# Tuning a helical minibinder against a Paenibacillus STAS/SEC14 domain protein

A threonine sits on one helix of this binding site, flanked by a lysine and an isoleucine and offering both a hydroxyl for hydrogen bonding and a methyl for packing. It belongs to the target, a STAS/SEC14 domain-containing protein from Paenibacillus. All structures and binding outcomes here were computed, and none was measured.

Target sequence: MMTTFFTTDSATVSWNEKAKAVHVEFNTFVHSNELREICDKAMELQQQKGAQRMISDNRKLTVISQEDQEWISTVHNQRIQDSGIKFVAIVLPEKTIGKISMKRVVASSVAFDDIKTAFESFDTVEGAEEWLNS

Starting binder, 78 residues: NNEAFKEALKMYINGEAGSEEEYEAIVEELAKLVIKDGITKDDIKSIVKDVLEDEELQEELADDLYDELQKVIKELQQ

The predicted pose of the binder on its target:
Amino acid sequence: MMTTFFTTDSATVSWNEKAKAVHVEFNTFVHSNELREICDKAMELQQQKGAQRMISDNRKLTVISQEDQEWISTVHNQRIQDSGIKFVAIVLPEKTIGKISMKRVVASSVAFDDIKTAFESFDTVEGAEEWLNS
Amino acid sequence: NNEAFKEALKMYINGEAGSEEEYEAIVEELAKLVIKDGITKDDIKSIVKDVLEDEELQEELADDLYDELQKVIKELQQ
Repeated sequence: MMTTFFTTDSATVSWNEKAKAVHVEFNTFVHSNELREICDKAMELQQQKGAQRMISDNRKLTVISQEDQEWISTVHNQRIQDSGIKFVAIVLPEKTIGKISMKRVVASSVAFDDIKTAFESFDTVEGAEEWLNS
Repeated sequence: NNEAFKEALKMYINGEAGSEEEYEAIVEELAKLVIKDGITKDDIKSIVKDVLEDEELQEELADDLYDELQKVIKELQQ
């Protein structure tokens, strides 16, 4: 079901066949350099597949630095919007501190005036997949 | 009162740690301050209200942080 495209100690980028989505899974705290590399690889896979859907599985993430939150919500999200991705399913961190960081990122992302990409949050990967397939 | 705890909590919440080790060090500093200054769960709830804008998560963070700090305190005292 999942085909690994790129992996580091902190994250894995895979093709999710069930959801036809670029699937990023974070395993722990992600250093800034590594975060950018993972996001670059996710977009590389997106281009290879012509994907319109993405899952970000953040269940194991803890805090995200302020600098990285800003980069995600501006630079990376603009890239997602320009790529043709229409749906991003966010699976929320289990820890409260991670939820705080991720909610800040999502709030900033959806505040764009001309946002075309739909962002939705879920507690589980299964819920995210069901939403993408509905 | 409890200014050192408040400043460390801001670093924790705002993601000012540049590494996993720095994140863990902030948590340990918070635990040590709880021991040193006799910081209660109610104190933590009050301080969280002052530093976290997201009202939906204030109580959840205070509860989770208290539990996490109690585990770290137990380890420090052994």

That threonine is T96. In the starting model, the binder's fourth helix lay against target T96, K99, I100 and K103, while its first helix met I97, R104 and Q66, and its second met V63. Every change below was made in the binder and compared with the reference, meaning the best design up to that point.

## Trial 1: N14H and L57P

N14, in helix 1, shared a backbone hydrogen bond with target Q66. L57, in helix 4, packed against target T96, K99 and I100.

On a quick pass, the pair seemed to hurt predicted binding badly. No reliable pose emerged. Proline lacks the amide hydrogen a helix uses and would also remove leucine's packing, making it the natural suspect, though N14H was not tested separately.

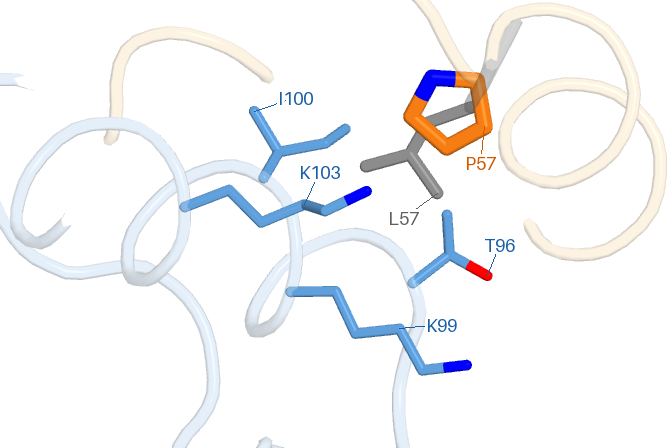
L57P near target T96, K99, I100 and K103, with the variant laid onto the earlier pose (old side chain gray, new orange, target residues blue). Dashes in these pictures mark polar contacts in a single prediction; a bond that most other predictions lack is treated as absent in the text.

## Trial 2: L57I and E60K

Both positions lie in helix 4. L57 rested on target T96, K99 and I100, while E60 packed against and hydrogen-bonded to T96 and formed a salt bridge with K99.

As a variant of the reference, this was predicted to be a far weaker binder, and it could not be placed with confidence. Lysine would put positive charge beside target K99, and isoleucine's branching suits helices less well than leucine's. Either could have contributed.

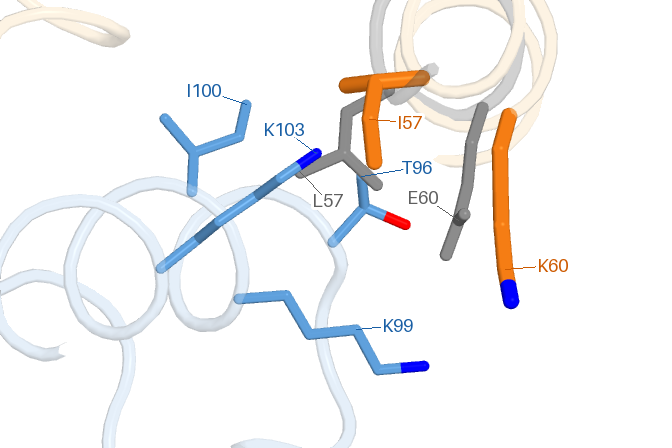
L57I and E60K beside target T96, K99, I100 and K103.

## Trial 3: Y12L, I13Q, E20R and D54V

In helix 1, Y12 packed against target I97, and the I13 backbone hydrogen-bonded to target R104. E20 only grazed target T28 and F29, as loop residue D54 did K103.

Carrying all four changes, the binder was predicted to bind much worse. Its placement became uncertain. Shrinking Y12 and making I13 polar may have unsettled helix 1, but two acids also disappeared opposite a basic site.

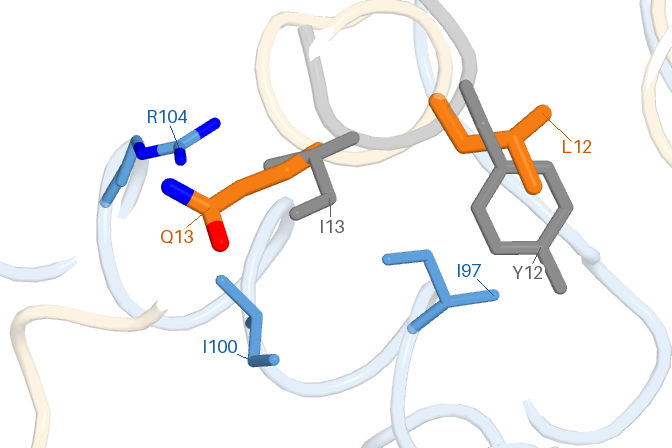
I13Q and Y12L with target I97, I100 and R104.

## Trial 4: A17I and E56D

Loop residue A17 brushed target F29 and S65. E56, in helix 4, formed a salt bridge with target K103.

The pair looked neutral for predicted binding, and the reference stayed. I17 added only a glancing touch on target V63, and the shorter D56 lost the bridge. Binder L57 left target K99, while binder D64 gained packing on T96 and E68 paired with K95. The K103 bridge seemed dispensable, or at least replaceable.

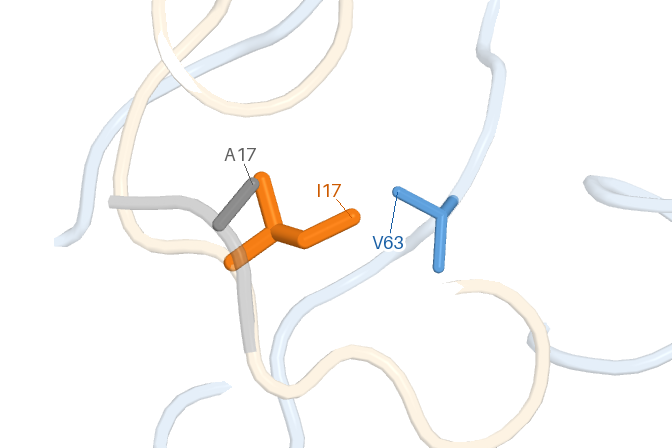
A17I next to target V63.

## Trial 5: E56D and D64L

E56 had its salt bridge to target K103, and D64, further along helix 4, hydrogen-bonded to target T96.

This variant was a much weaker binder by prediction. D56 again lost contact, L64 packed on T96 without a hydrogen bond, and binder L57 lost its packing there. Since E56D had been tolerated alongside A17I, suspicion fell on D64L: T96 probably needed a polar partner here.

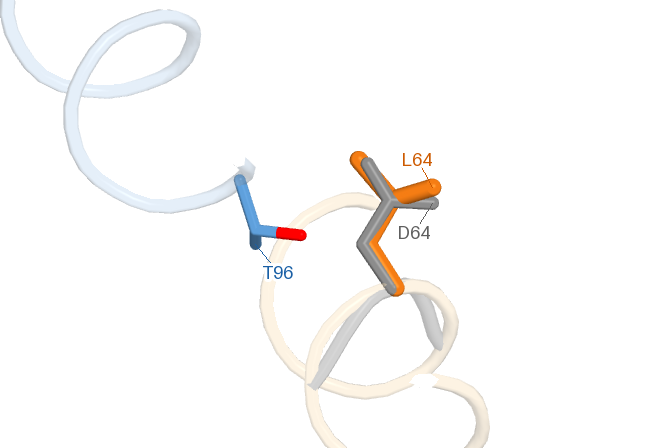
D64L at target T96, with the old binder laid onto the new pose.

## Trial 6: A17S, E60Q and L61A

A17 lightly touched target F29 and S65. E60 engaged target T96 and K99, and its helix neighbor L61 packed against T96 and I100.

With these changes, the binder was expected to bind worse. S17 merely brushed S65, Q60 kept packing on T96 but lost its hydrogen bond and salt bridge, and A61 hardly reached T96 or I100. Losing charge pairing and hydrophobic bulk together was the likely cost.

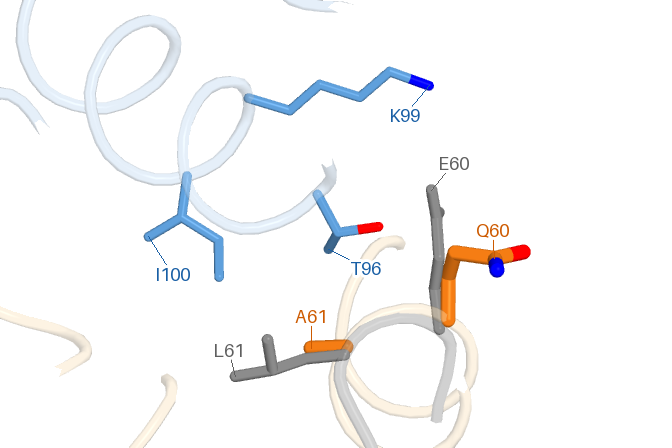
E60Q and L61A facing target T96, K99 and I100.

## Trial 7: D54W, E56Q and E60L

D54 grazed target K103 and E56 formed a salt bridge with it. E60 held target T96 and K99.

The trio appeared to hurt predicted binding severely, leaving no dependable pose. Three negative charges had been removed opposite a lysine-rich helix, which plausibly weakened the attraction. The bulky tryptophan could also have disturbed the binder's loop.

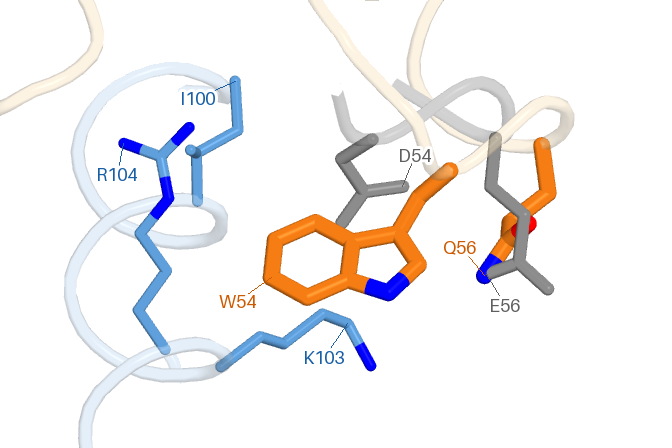
D54W and E56Q near target I100, K103 and R104.

## Trial 8: I13D and D64H

I13 hydrogen-bonded through its backbone to target R104, and D64 hydrogen-bonded to target T96.

Against the reference, this was computed to be a far weaker binder, with no convincing placement. A backbone bond needs no particular side chain, so I13D may have acted by disturbing local packing. Histidine may also have been a poor substitute for the carboxylate at T96.

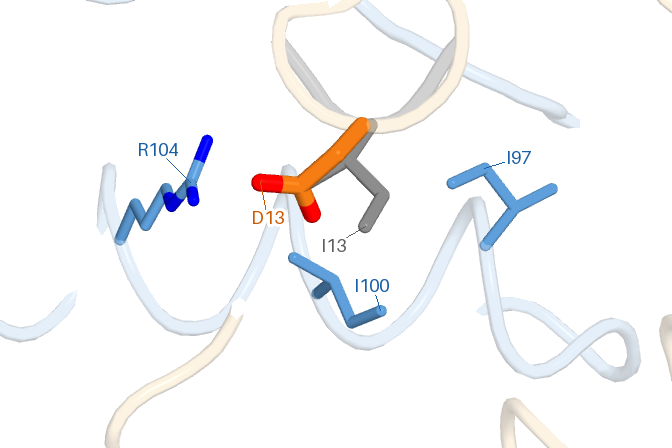
I13D near target I97, I100 and R104, with the variant laid onto the earlier pose.

## Trial 9: Y23L and D50E

Y23, in helix 2, packed against target V63. D50, in helix 3, had no lasting target contact.

Carrying this pair, the binder was predicted to bind better, and it became the reference. L23 still packed on V63 and E50 stayed clear of the target, so these contacts did not explain the gain. Both new residues favor helices more than the old ones, which may have helped.

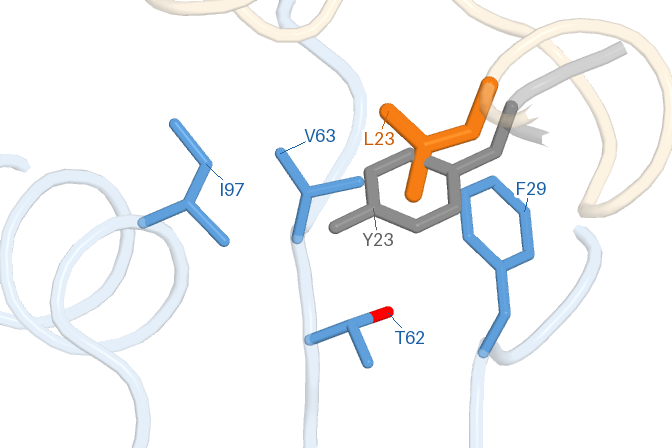
Y23L among target F29, T62, V63 and I97.

## Trial 10: D64E and K71E

D64 made its hydrogen bond to target T96, while K71, later in helix 4, made no consistent target contact.

At a glance, predicted binding seemed unchanged, so neither change was kept. The longer E64 hydrogen-bonded to both the side chain and backbone of T96 and packed against it, while E71 touched nothing. Glutamate apparently fitted, but extra contacts did not guarantee a gain.

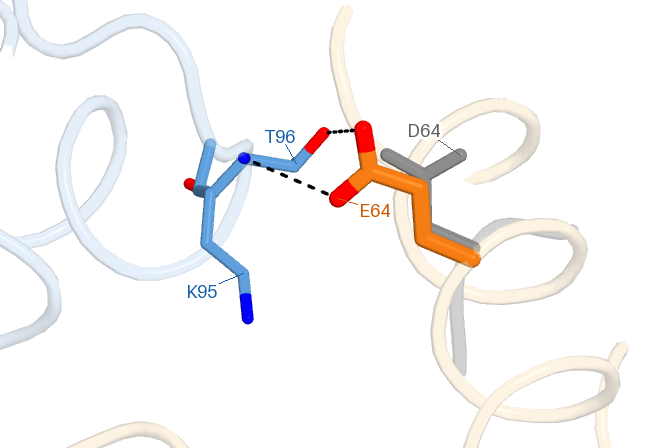
D64E beside target K95 and T96.

## Trial 11: M11Q and E24R

Neither M11 in helix 1 nor E24 in helix 2 had a steady contact with the target.

The variant was predicted to be about as effective a binder as the reference, which was retained. Q11 and R24 also stayed off the interface, probably explaining why even a charge reversal was tolerated.

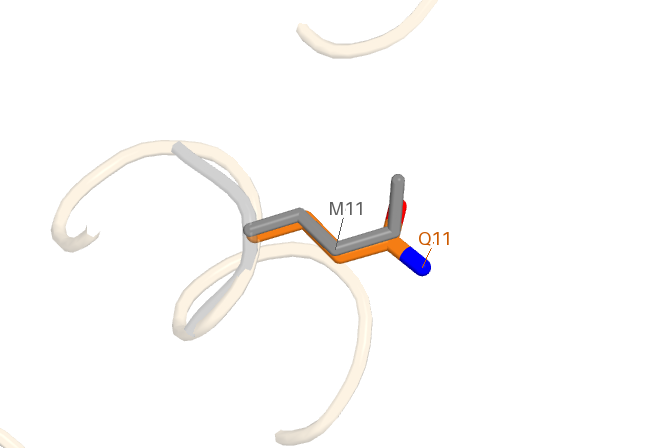
M11Q, with no target residue near enough to be drawn.

## Trial 12: Y12W, A17N, G18V and L61T

Y12 packed on target I97, and L61 on target T96 and I100. In the loop, A17 skimmed target F29 and S65, and G18 skimmed F29 and H31.

With all four, the binder was modelled as binding far worse, and no trustworthy pose was found. Threonine would cover less hydrophobic surface than leucine, valine might strain a turn built around glycine, and tryptophan might crowd I97. The trial could not separate these explanations.

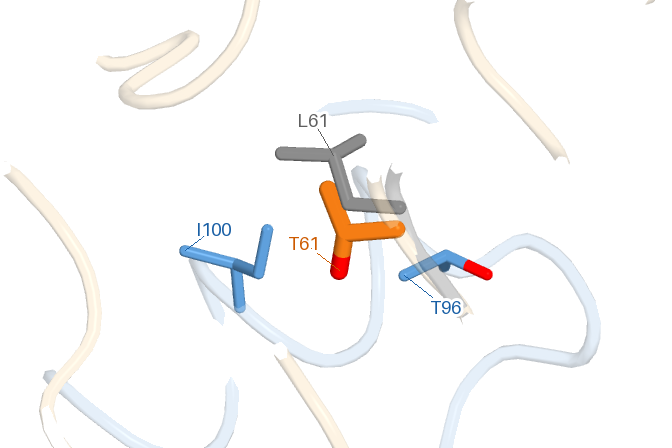
L61T near target T96 and I100, with the variant laid onto the earlier pose.

## Trial 13: N14D, E16K and L61D

In this reference, N14 hydrogen-bonded to target R104. Loop residue E16 grazed target Q66, and L61 packed on T96 and I100.

The set seemed to hurt predicted binding, and the pose shifted. D14 formed a salt bridge with R104 and a backbone bond with Q66, which K16 only grazed. D61 kept I100, left T96 and paired with target K103. Binder Y12 and I13 picked up target V63 and S101, respectively.

However, binder E53 and E56 lost their bridges to those same R104 and K103, and G15 lost its backbone bond to Q66. The new pairings thus replaced old ones, while a charge probably suited the hydrophobic patch poorly.

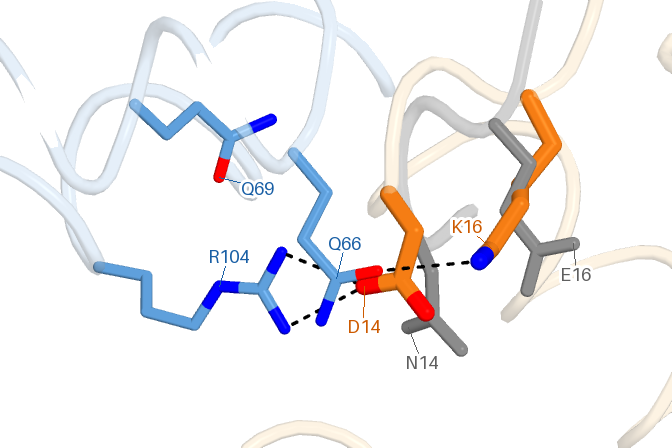
N14D and E16K with target Q66, Q69 and R104.

## Trial 14: A8Y and D64E

A8, in helix 1, had no stable target contact, and D64 hydrogen-bonded to target T96.

This variant came out as a much weaker predicted binder, without a credible pose. D64E had been tolerated in trial 10, so A8Y was the likelier cause, perhaps because a large ring did not fit within the binder's own fold.

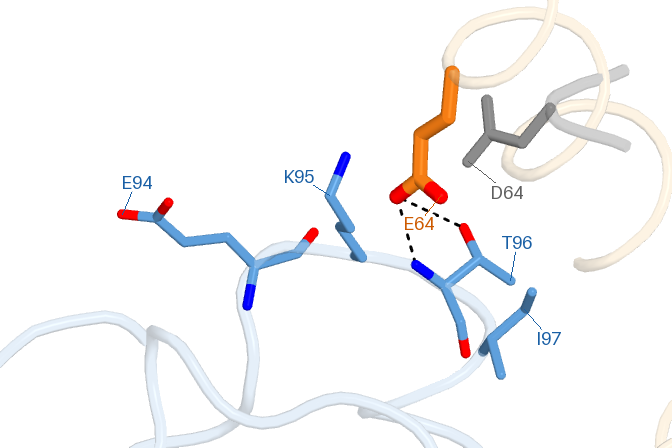
D64E near target E94, K95, T96 and I97.

## Trial 15: K6I, D64E, K71E and I73K

Of these positions, only D64 held the target, through T96. K6 lay in helix 1, and K71 and I73 in helix 4.

Carrying the four changes, the binder was expected to bind much worse. E64 made the same contacts as in trial 10, and the others made none. Relative to that neutral variant, only K6I and I73K were new, implicating one or both through an effect the contacts did not reveal.

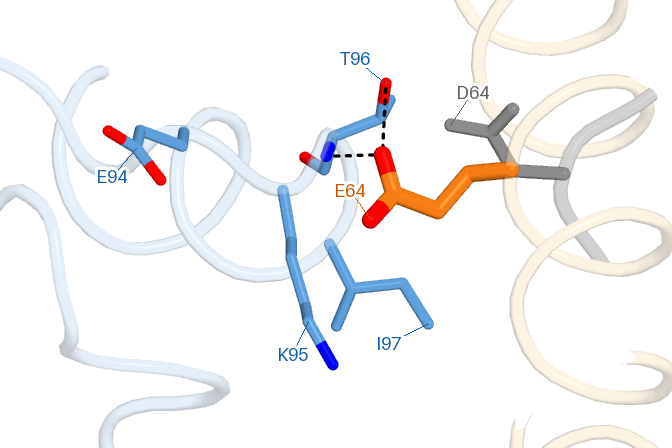
D64E with target E94, K95, T96 and I97.

## Trial 16: E24R, V27K, L30M and D64E

E24, V27 and L30, all in helix 2, had no steady target contacts. D64 had its hydrogen bond to target T96.

This combination appeared to help predicted binding and became the reference. The helix 2 positions stayed off the target. E64 packed on target K95 and T96 and hydrogen-bonded to the T96 side chain and the backbones of T96 and I97. Binder L57 added packing on K103, L61 reached I97, and E68 bridged to K95.

Helix 4 seemed better seated, plausibly with glutamate capping exposed backbone amides near the start of the target helix. Still, D64E had brought no gain in earlier combinations, so the credit belonged to the set.

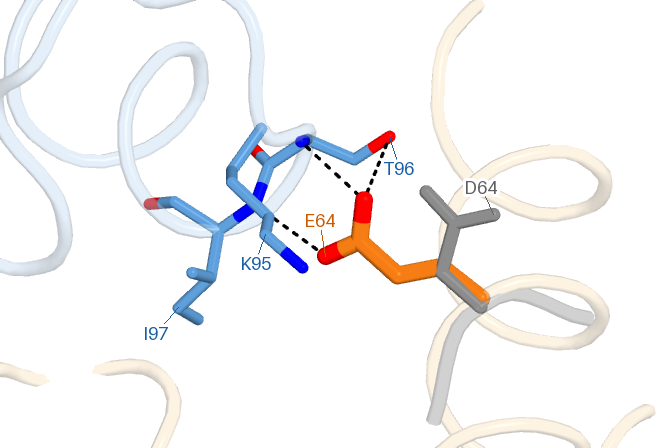
D64E against target K95, T96 and I97.

## Trial 17: L23Y, V72I and I73K

L23 packed against target V63. V72 and I73, late in helix 4, had no lasting target contact.

The variant was predicted to be a stronger binder and took over as the reference. The restored Y23 packed on both target F29 and V63, while I72 and K73 stayed clear. The ring's reach may have helped, but leucine had been part of the gain in trial 9, so any preference likely depended on context. I73K's presence here also made K6I the stronger suspect in trial 15.

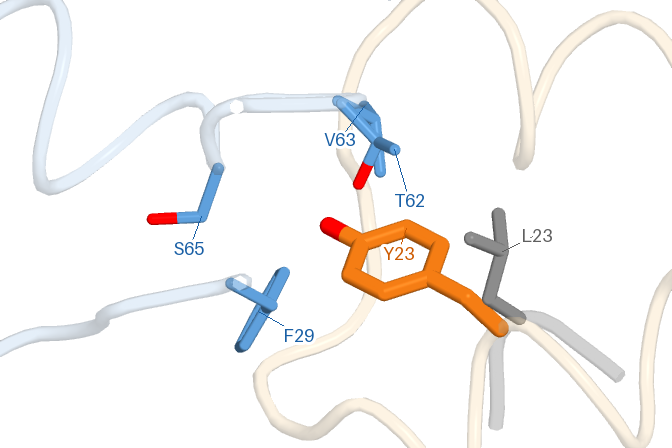
L23Y among target F29, T62, V63 and S65.

## Trial 18: N14W, A17K, L52V and E60T

N14 hydrogen-bonded to target R104, A17 brushed target S65, and loop residue L52 packed on target I100. E60 still engaged T96 and K99.

With these changes, computed binding was far worse. W14 packed on I100 and R104 and made a backbone bond to Q66, K17 grazed F29 and V63, and V52 kept I100. T60 retained only packing on T96. Binder I13 traded its R104 bond for packing on I97, L57 left K99, and E64 lost packing on K95. The added packing apparently could not replace the lost polar contacts.

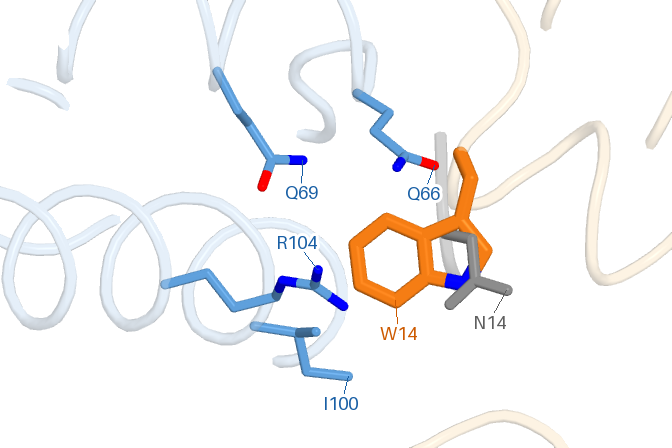
N14W beside target Q66, Q69, I100 and R104.

## Trial 19: E56R and E60M

By now E56 only skimmed target K103, whereas E60 kept its hydrogen bond to target T96 and salt bridge with K99.

The pair seemed to hurt predicted binding greatly. R56 made no steady contact, M60 packed on T96 and K99 without either polar bond, and binder L57 lost K99. Losing the carboxylate at 60 probably mattered, and arginine near the target's lysines may have added repulsion.

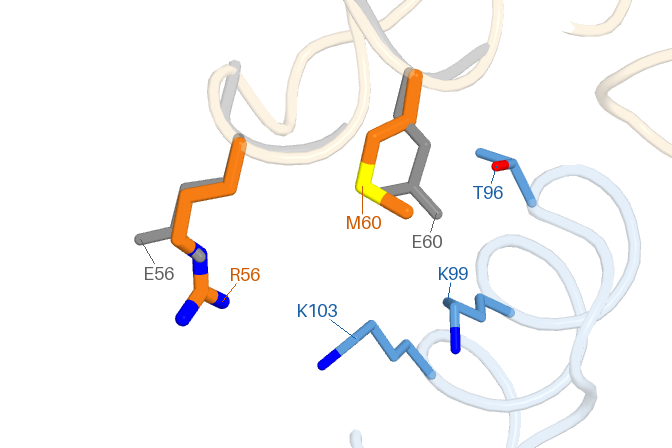
E60M and E56R facing target T96, K99 and K103.

## What the target wants from a binder

The best design came from trial 17. It had a confidently modelled interface and was predicted to bind far better than the start. It carried E24R, V27K, L30M, D50E, D64E, V72I and I73K, with position 23 back to tyrosine.

Final binder: NNEAFKEALKMYINGEAGSEEEYRAIKEEMAKLVIKDGITKDDIKSIVKEVLEDEELQEELADELYDELQKIKKELQQ

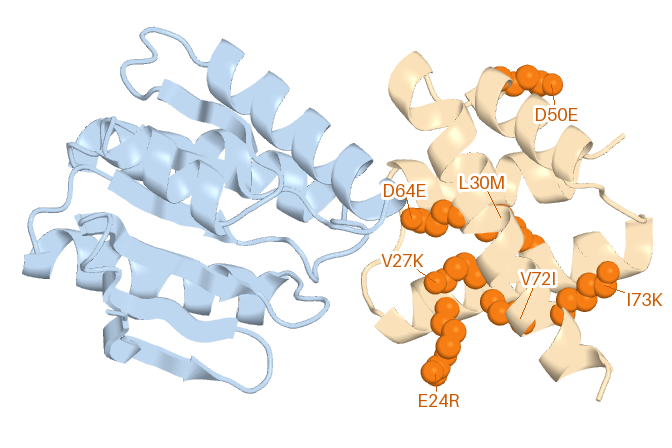
The final complex, with the target in pale blue, the binder in pale orange and side chains that differ from the start as orange spheres.

The predictions favored a hydrophobic strip edged with acids on binder helix 4. L57 and L61, helped by L52, covered the target's surface around T96 and I100. Binder E60 bonded to T96 and K99, E64 to T96 and the backbone of I97, and E68 to K95. Every variant replacing L57, E60 or L61 fared worse, though always alongside other changes. Position 64 accepted either acid, while E56 seemed less important.

At the other edge, the models favored binder Y12 on target I97, I13 and N14 hydrogen-bonding to R104, and the backbones of G15 and G18 meeting Q66 and H31. Position 23 suited a hydrophobic side chain on target V63, with tyrosine also joining binder E20 on F29.

The predictions argued against proline in helix 4, small or polar replacements for its leucines, and neutral or positive residues in place of the acids at 60 and 64. Positions away from the target also deserved care, since variants containing A8Y or K6I lost heavily in predicted binding.